# Substitutions in a Minibinder for the Chemotaxis Protein CheW

The target is the chemotaxis protein CheW from Spirochaetota.

Target sequence: MSTDAENQYVAFKLGNEEYGVKILSVQEIYSLPVLTRIPNTPPFIKGVINLRGDVIPIIDLRTKFNMEHQETGKNSVIIVAKTGAEEKNLKTIGMVVDTVSDVLTFSRDNIQDMPEFSSGINTRYIEKMGKIGDRLVILLNLEKLLSLEELTQIDSISRK

Starting binder sequence, 64 residues: SMSPRERFQMALQIAGKANQGPLSEEEKQFLREFLADRYGYPPEDLEDMTGEELVDLLFEGIRQ

A model of the two together, with the target as the first chain:
């Protein structure tokens, strides 16, 4: 029997859509600070922050997901989380989201795999969907959020 | 002892449990100490809060 933490997700919003990331990957959540912009970075890199001496790259999820541009509000937050496929080589990133609303727990009864679209492109990080009441929550796989090339790009930015 | 990151994760796990049923007194006390330490809430203001109120305050603190 898995622990509740393995089935818990931080729920957050981008526009009208609700997403979740595994709570065990989350290190910090706090209000959007002033970001330090880095020239000549990929469009999905919004900037960096200094978190207790570490330089953490900040990802613009709207740009990453090819979503319609919207200005960040005063309620925007940053979710600092670990990402990557291998435990020994996890990267710490920040993700700007419109707001964080809840922590949700899912079970087999209210979670299902997303249908795969064999194009294999920008949907590999969306593997599951959860439903709680009328809420439909897209569950992100942080291990697959960034490609190997993108991980290399953020390595050149962070002080790893 | 728990690191700041571990304490934050635990606070989030407790918040998730509150959606499934009432929190234990140990879980509420953890949130009180976390909220006072992380967000500066006066401990005396937290003593009479329900589990639901403590979780609401956690997300209010996150958004500040």
């Amino acid at each position: 029997m898995s622990t509740d933490a393995e089935n818990q997700y931080v729920a957050f919003k981008l526009g009208n859509e609700e997403y979740g990331v595994k709570i065990l990957s989350v290190q910090e959540i706090y209000s959007l600070p002033v970001l330090t912009r880095i020239p000549n970075t990929p469009p999905f890199i919004k900037g960096v922050i200094n978190l207790r001496g570490d330089v953490i790259p900040i990802i613009d999820l709207r740009t990453k997901f090819n979503m319609e541009h919207q200005e960040t509000g005063k309620n925007s937050v940053i979710i600092v989380a670990k990402t990557g496929a291998e435990e020994k080589n996890l990267k710490t990133i920040g993700m700007v989201v419109d707001t964080v609303s809840d922590v949700l727990t899912f079970s087999r009864d209210n979670i299902q795999d997303m249908p795969e679209f064999s194009s294999g492109i920008n949907t590999r990080y969306i593997e599951k969907m959860g439903k709680i009441g009328d809420r439909l929550v897209i569950l992100l796989n942080l291990e697959k959020l960034l490609s190997l090339e993108e991980l290399t790009q953020i390595d050149s930015i962070s002080r790893k | 002892s728990m690191s700041p990151r571990e304490r934050f994760q635990m606070a989030l796990q407790i918040a998730g449990k509150a959606n499934q049923g009432p929190l234990s007194e140990e879980e509420k006390q953890f949130l009180r100490e976390f909220l006072a330490d992380r967000y500066g809430y006066p401990p005396e203001d937290l003593e009479d809060m329900t589990g639901e109120e403590l979780v609401d305050l956690l997300f209010e603190g996150i958004r500040q």

Every structure and every verdict on binding below comes from computed prediction; nothing here was measured in a laboratory.

## 1. L12V

The first substitution shortens a side chain in the binder's helix 1. In the starting design, which is also the first working design, L12 packs against the target's I23, in a helix, and V103, in a strand. Valine is still hydrophobic but one carbon smaller.

The mutant ranks far lower than the working design, so L12 stays. The model no longer places the binder reliably, which leaves no trustworthy contacts to read for V12. A likely reason is that valine fills less of the space between I23 and V103.

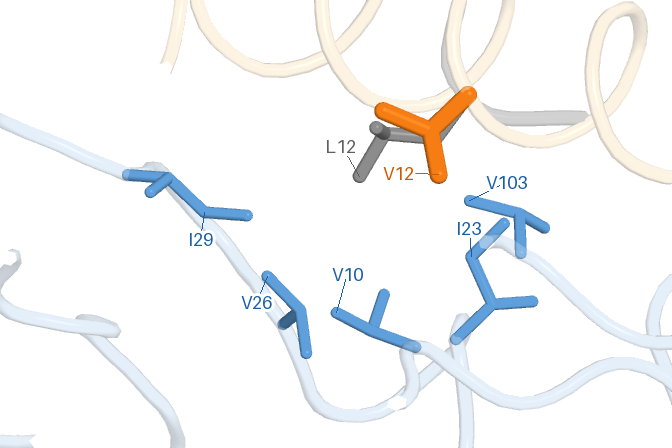
L12V, with the old leucine in gray, the new valine in orange and the target's V10, I23, V26, I29 and V103 in blue. The close-ups each come from a single predicted structure, whose polar contacts are dashed; the text goes by what most predictions agree on, which may be fewer bonds.

## 2. R5A

R5 sits near the start of the binder's helix 1. It packs on the target's Q27, and its positive charge lies close to another, the target's R52. Alanine removes both the charge and most of the side chain.

Predicted affinity decreases, and the arginine is kept. A5 still touches Q27, and the neighboring like charges are gone, which by itself ought to help. The listed contacts therefore don't explain the drop.

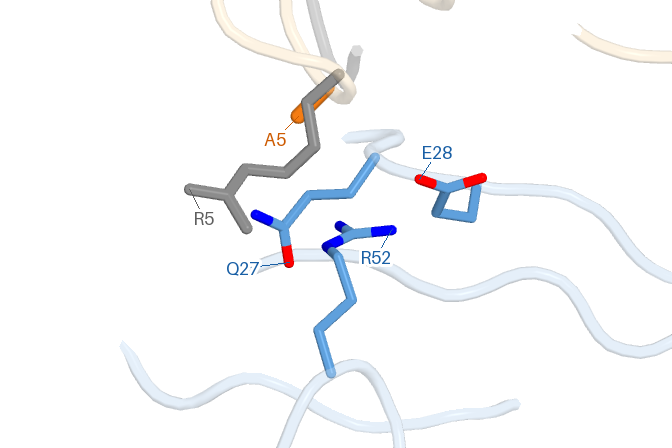
R5A beside the target's Q27, E28 and R52.

## 3. Y41F

Y41 lies in a loop of the binder and makes no lasting contact with the target. Phenylalanine keeps the aromatic ring and drops the hydroxyl.

The mutant scores level with the working design, and the substitution isn't carried forward. F41 doesn't reach the target either, so a near-tie is what one would expect from a change this small and this far from the interface.

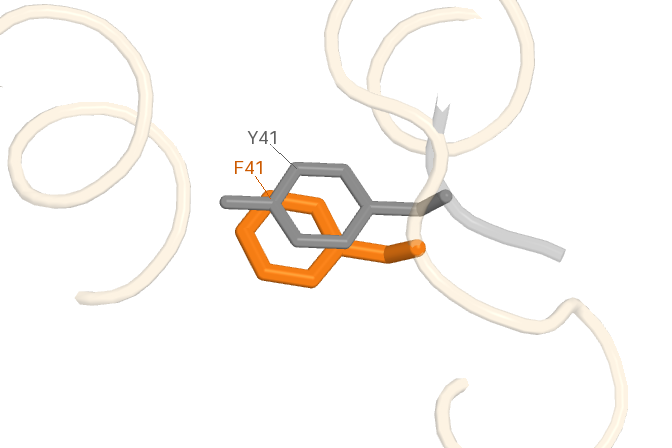
Y41F in its loop, where no target residue is close enough to be drawn.

## 4. F8I and L12V

Two helix 1 residues of the binder change together. F8 packs on the target strand at E28 and I29, while L12 packs on I23 and V103. Both replacements are hydrophobic, but isoleucine lacks the aromatic ring of phenylalanine, and valine is smaller than leucine.

This double mutant ranks far worse than the working design, and neither substitution is kept. Again the model finds no dependable placement for the binder. L12V alone already produces a fall of this kind, so the pair says little about what F8I does by itself.

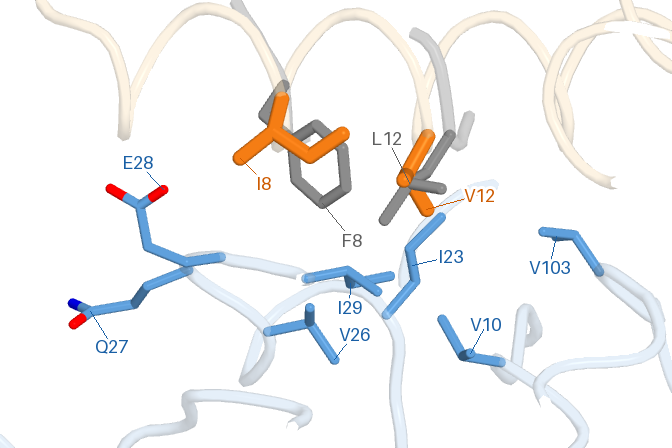
F8I and L12V, with the target's V10, I23, V26, Q27, E28, I29 and V103.

## 5. I62F

I62 is in helix 4, near the end of the binder, and packs on the target's I29. Phenylalanine is larger and aromatic.

The mutant ranks higher than the starting design, and I62F becomes part of the working design. F62 packs on the target's V100 as well as I29, and its backbone hydrogen-bonds to the backbone of S31. Some contacts are lost elsewhere, including the one between the binder's L12 and the target's V103. The likely gain is hydrophobic: a bigger side chain covers two target residues where the old one covered one.

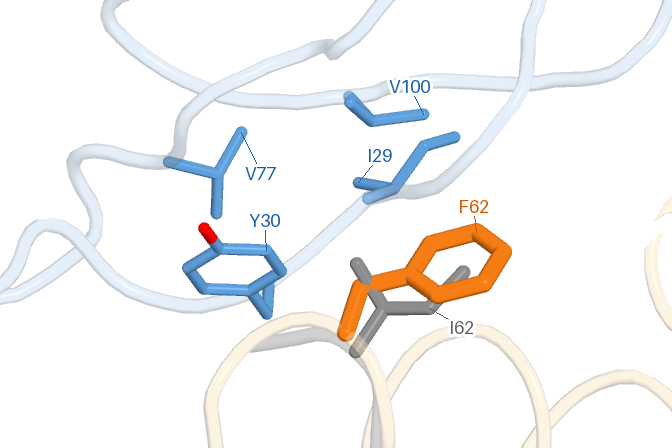
I62F against the target's I29, Y30, V77 and V100.

## 6. Q13N and E27L

Q13, in the binder's helix 1, hydrogen-bonds to the target's T3 and packs on T3, A5 and I23, while its backbone hydrogen-bonds to Q8. E27, in helix 2, packs on the target's M1. Asparagine is a shorter amide than glutamine; leucine trades a negative charge for a hydrophobic side chain.

Predicted affinity decreases greatly, and the working design stands. N13 keeps the backbone bond to Q8 and adds a side-chain bond to the same residue, but its contacts with T3, A5 and I23 disappear. L27 is only just within reach of M1. The shorter amide probably costs contacts, though this pair cannot divide the blame between the two positions.

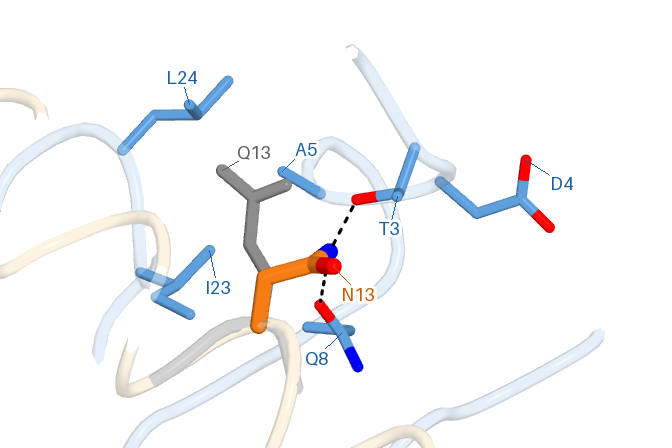
Q13N near the target's T3, D4, A5, Q8, I23 and L24.

## 7. Y41F and L46M

Y41F returns, now in the design carrying F62 and joined by L46M in the binder's helix 3. Neither Y41 nor L46 has a steady contact with the target. Methionine is hydrophobic like leucine, but unbranched and more flexible.

The double mutant scores above the working design, so both substitutions are carried forward. Neither new side chain touches the target. The one contact gained is at a distance, where the backbone of the binder's G16 hydrogen-bonds to T105. The contacts don't show how these substitutions would bring that about. Y41F made no real difference in the starting design, but L46M is never tried alone, so the credit remains open.

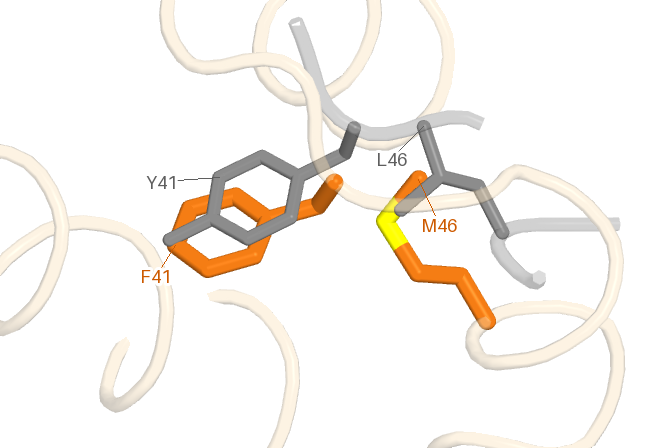
Y41F and L46M, with no target residue close enough to be drawn.

## 8. F8Y

F8 now packs on three neighbors in the target strand: Q27, E28 and I29. Tyrosine keeps the ring and adds a polar hydroxyl.

The mutant ranks far below the working design, and F8 is retained. Y8 still packs on Q27 and E28 but loses I29, the hydrophobic member of the trio. Further off, the binder's Q13 loses its side-chain bond to T3, and G16 its backbone bond to T105. The added hydroxyl probably suits this hydrophobic contact poorly.

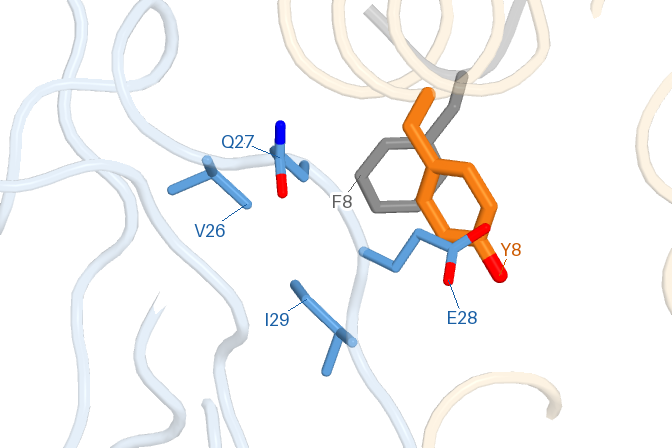
F8Y beside the target's V26, Q27, E28 and I29.

## 9. Q64M

Q64 is the last residue of the binder, in a loop after helix 4. Its backbone hydrogen-bonds to the target's S31; its side chain has no listed contact. Methionine replaces a polar side chain with a hydrophobic one.

There is next to no change in predicted rank, and Q64 stays. M64 makes the same backbone bond to S31. Since the only contact belongs to the backbone, it is reasonable that swapping the side chain matters little.

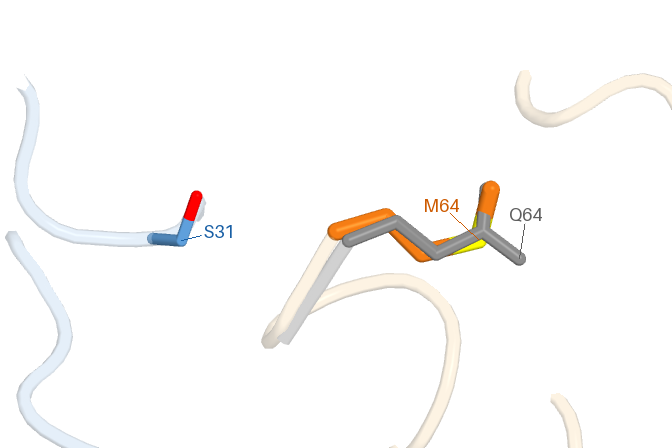
Q64M next to the target's S31.

## 10. I14A and F62P

I14, in helix 1, scarcely reaches the target's M1, and alanine shortens it. F62, in helix 4, packs on I29 and V100 and shares a backbone-to-backbone hydrogen bond with S31. Proline is smaller, rigid and not aromatic.

The mutant ranks far worse, and both original residues remain. The whole binder shifts in the model. P62 keeps the bond to S31 but packs on Y30 instead of I29 and V100, while A14 touches nothing. Losing the large aromatic side chain at position 62 is a plausible cause, although I14A changes at the same time.

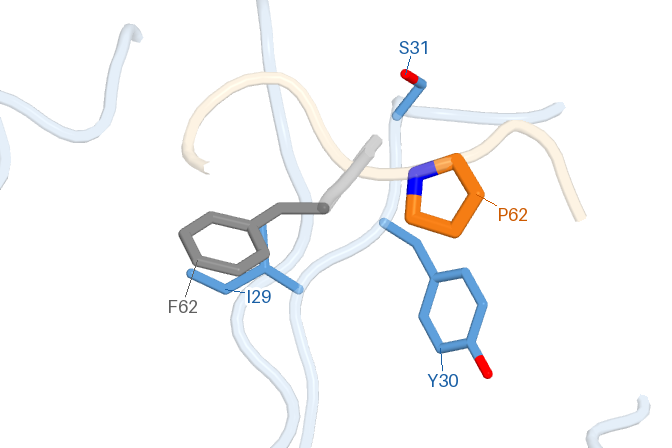
F62P, with the old binder laid onto the new pose, near the target's I29, Y30 and S31.

## 11. Q13T

Q13 still hydrogen-bonds to the target's T3 through its side chain, packs on A5 and I23, and bonds to Q8 through its backbone. Threonine is also polar, but shorter and branched.

Predicted affinity decreases, though less steeply than in the worst cases so far, and glutamine is kept. T13 retains only the backbone bond to Q8. The binder's R5 and Q9 each gain a side-chain bond to the backbone of L24, evidently without making up the difference. The shorter side chain likely gives up the contacts that glutamine makes.

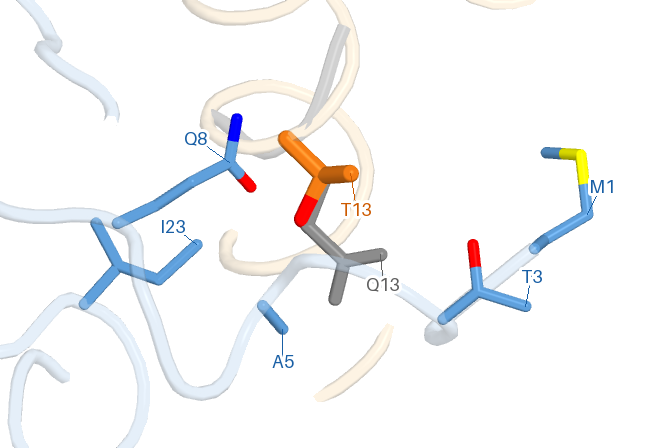
Q13T among the target's M1, T3, A5, Q8 and I23.

## 12. Q9E and Q64K

Q9, in helix 1, uses its side chain to hydrogen-bond to the backbone of the target's I23 and V26. Q64 bonds to S31 through its own backbone. Glutamate is close to glutamine in size but negatively charged; lysine brings a positive charge.

This mutant scores far below the working design, and neither substitution survives. E9 packs on L24 and has lost both hydrogen bonds, while K64 keeps its backbone bond to S31. Exchanging a neutral amide for a charged acid at position 9 probably hurts, but K64 is not tested separately.

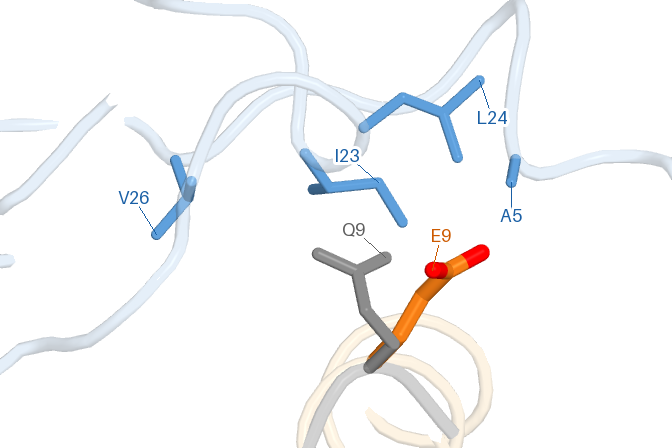
Q9E near the target's A5, I23, L24 and V26.

## 13. F8N and F62M

Both of the binder's phenylalanines that meet I29 change here. F8 packs on Q27, E28 and I29; F62 packs on I29 and V100 and bonds to S31 through its backbone. Asparagine is small and polar, whereas methionine is hydrophobic but not aromatic.

The double mutant ranks much lower, and both phenylalanines stay. N8 hydrogen-bonds to the backbone of Q27 and packs on E28, but no longer meets I29. M62 holds I29 and the S31 bond and loses V100. Less hydrophobic cover over I29 and V100 is the likely trouble, with the two shares inseparable.

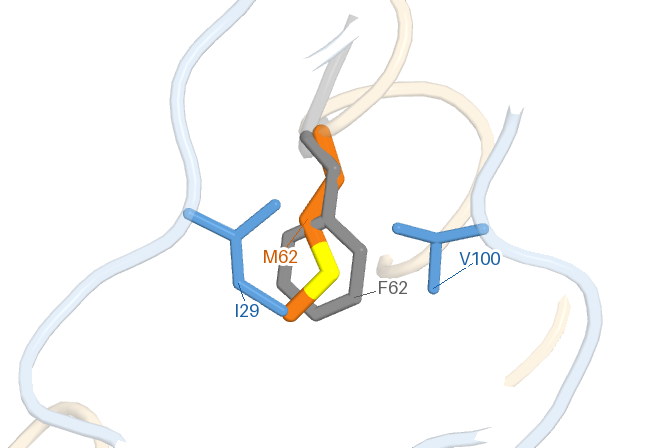
F62M against the target's I29 and V100.

## 14. N19L

N19, toward the end of helix 1, hydrogen-bonds through its side chain to the target's D102 and to the backbone of V103. Leucine is of similar size but hydrophobic.

The mutant ranks below the working design, and asparagine remains. L19 packs on the target's L104 but cannot form side-chain hydrogen bonds, so both of the old ones vanish. The new hydrophobic contact apparently doesn't repay that loss.

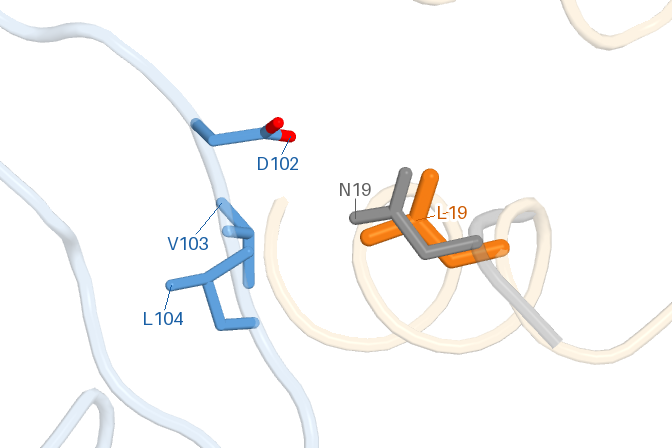
N19L beside the target's D102, V103 and L104.

## 15. I14L and Q20E

I14 just grazes the target's M1, and leucine is the same size with a different branching. Q20, at the end of helix 1, packs on T105; glutamate is nearly the same size but negatively charged.

The double mutant ranks better than the working design, and both substitutions are carried forward. E20 hydrogen-bonds to T105, while L14 has no steady contact. Two contacts are lost nearby: G16's backbone bond to T105 and K17's packing on T3. The new bond from E20 may account for the gain, but I14L is never separated from it.

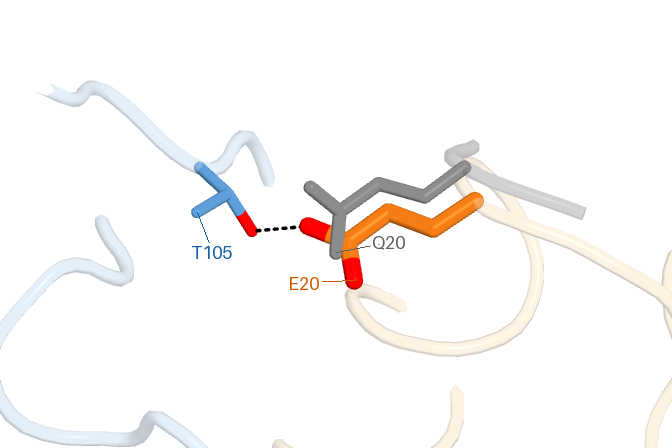
Q20E facing the target's T105.

## 16. Q13Y and E27Y

Q13 bonds to and packs on T3, packs on A5, and bonds to Q8 through its backbone. E27 packs on M1. Both become tyrosine, which is larger and aromatic and still carries a polar hydroxyl.

The mutant is predicted to bind about as well as the working design, which is left unchanged. Y13 packs on M1, D4, A5 and Q8, hydrogen-bonds to D4 and keeps the backbone bond to Q8. Y27 has no steady contact. New contacts at position 13 may offset what is lost at T3 and M1.

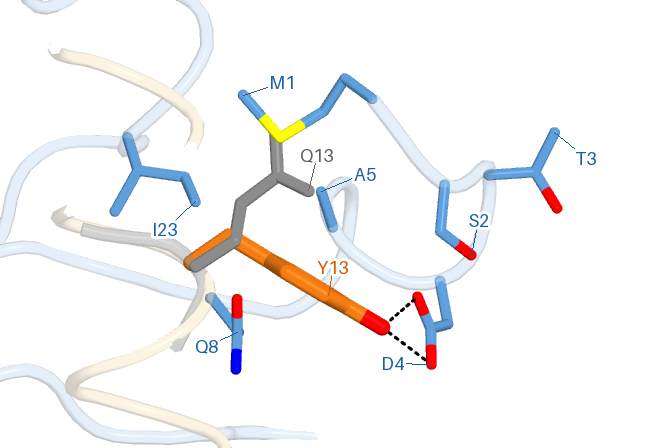
Q13Y among the target's M1, S2, T3, D4, A5, Q8 and I23.

## 17. Q13N

The asparagine seen earlier beside E27L is now tried alone. Q13 has the same contacts as in the previous trial: T3, A5 and, through the backbone, Q8.

The mutant ranks far lower than the working design, and Q13 stays. N13 holds only the backbone bond to Q8. Asparagine has the same amide on a shorter side chain, so reach is the probable shortfall. Q13N is thus enough for a large predicted loss without E27L, whose own effect remains unknown.

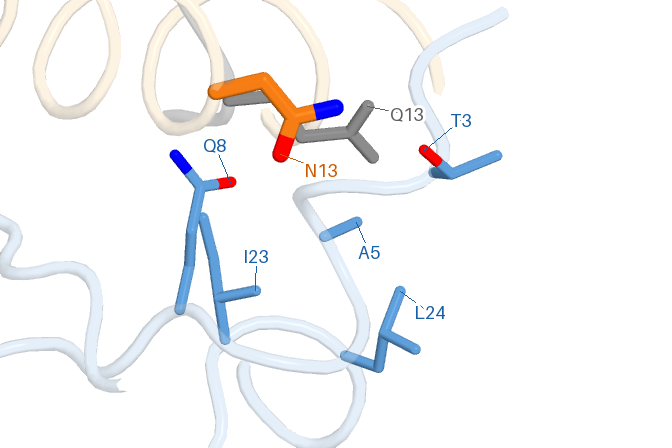
Q13N near the target's T3, A5, Q8, I23 and L24.

## The final design

The best design overall is the mutant from trial 15. It carries I14L, Q20E, Y41F, L46M and I62F, and is predicted to rank far better than the starting design.

Final binder sequence: SMSPRERFQMALQLAGKANEGPLSEEEKQFLREFLADRYGFPPEDMEDMTGEELVDLLFEGFRQ

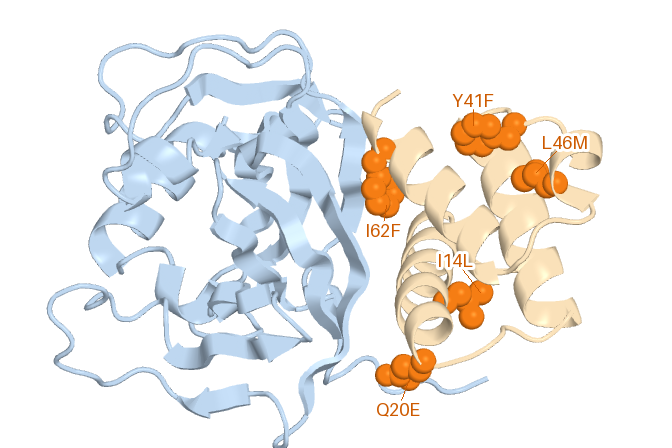
The whole final complex, with the target in pale blue, the binder in pale orange and the side chains that differ from the start as orange spheres.

## What this target wants from a binder

The predictions favor a hydrophobic core contact built from helices 1 and 4 of the binder. Position 12 wants leucine, since even valine is too much of a cut. Position 8 favors phenylalanine against the target's Q27, E28 and I29: tyrosine alone ranks far lower, while isoleucine and asparagine fail only in company. Position 62 also favors phenylalanine, which covers I29 and V100 and outranks isoleucine; proline and methionine do badly there, each alongside a second substitution.

Around that core, the predictions favor polar side chains that fit particular spots. Position 13 needs reach toward the target's T3 and A5. Glutamine has it, asparagine and threonine fall short, and tyrosine holds level when paired with E27Y. The backbone bond to Q8 survives in all of them, so it isn't sufficient. Asparagine at 19 suits D102 and V103 better than leucine does. Glutamine at 9 looks preferable to glutamate, and glutamate at 20 looks useful beside T105, though both readings rest on paired substitutions. Arginine at 5 is worth keeping, for reasons the contacts don't reveal.

Positions 41 and 64 tolerate the single changes tried, Y41F and Q64M. What the predictions advise against is trimming the hydrophobic residues that face I23, I29, V100 and V103, adding polarity at position 8, or giving up side-chain hydrogen bonds at 13 and 19 without an equal return.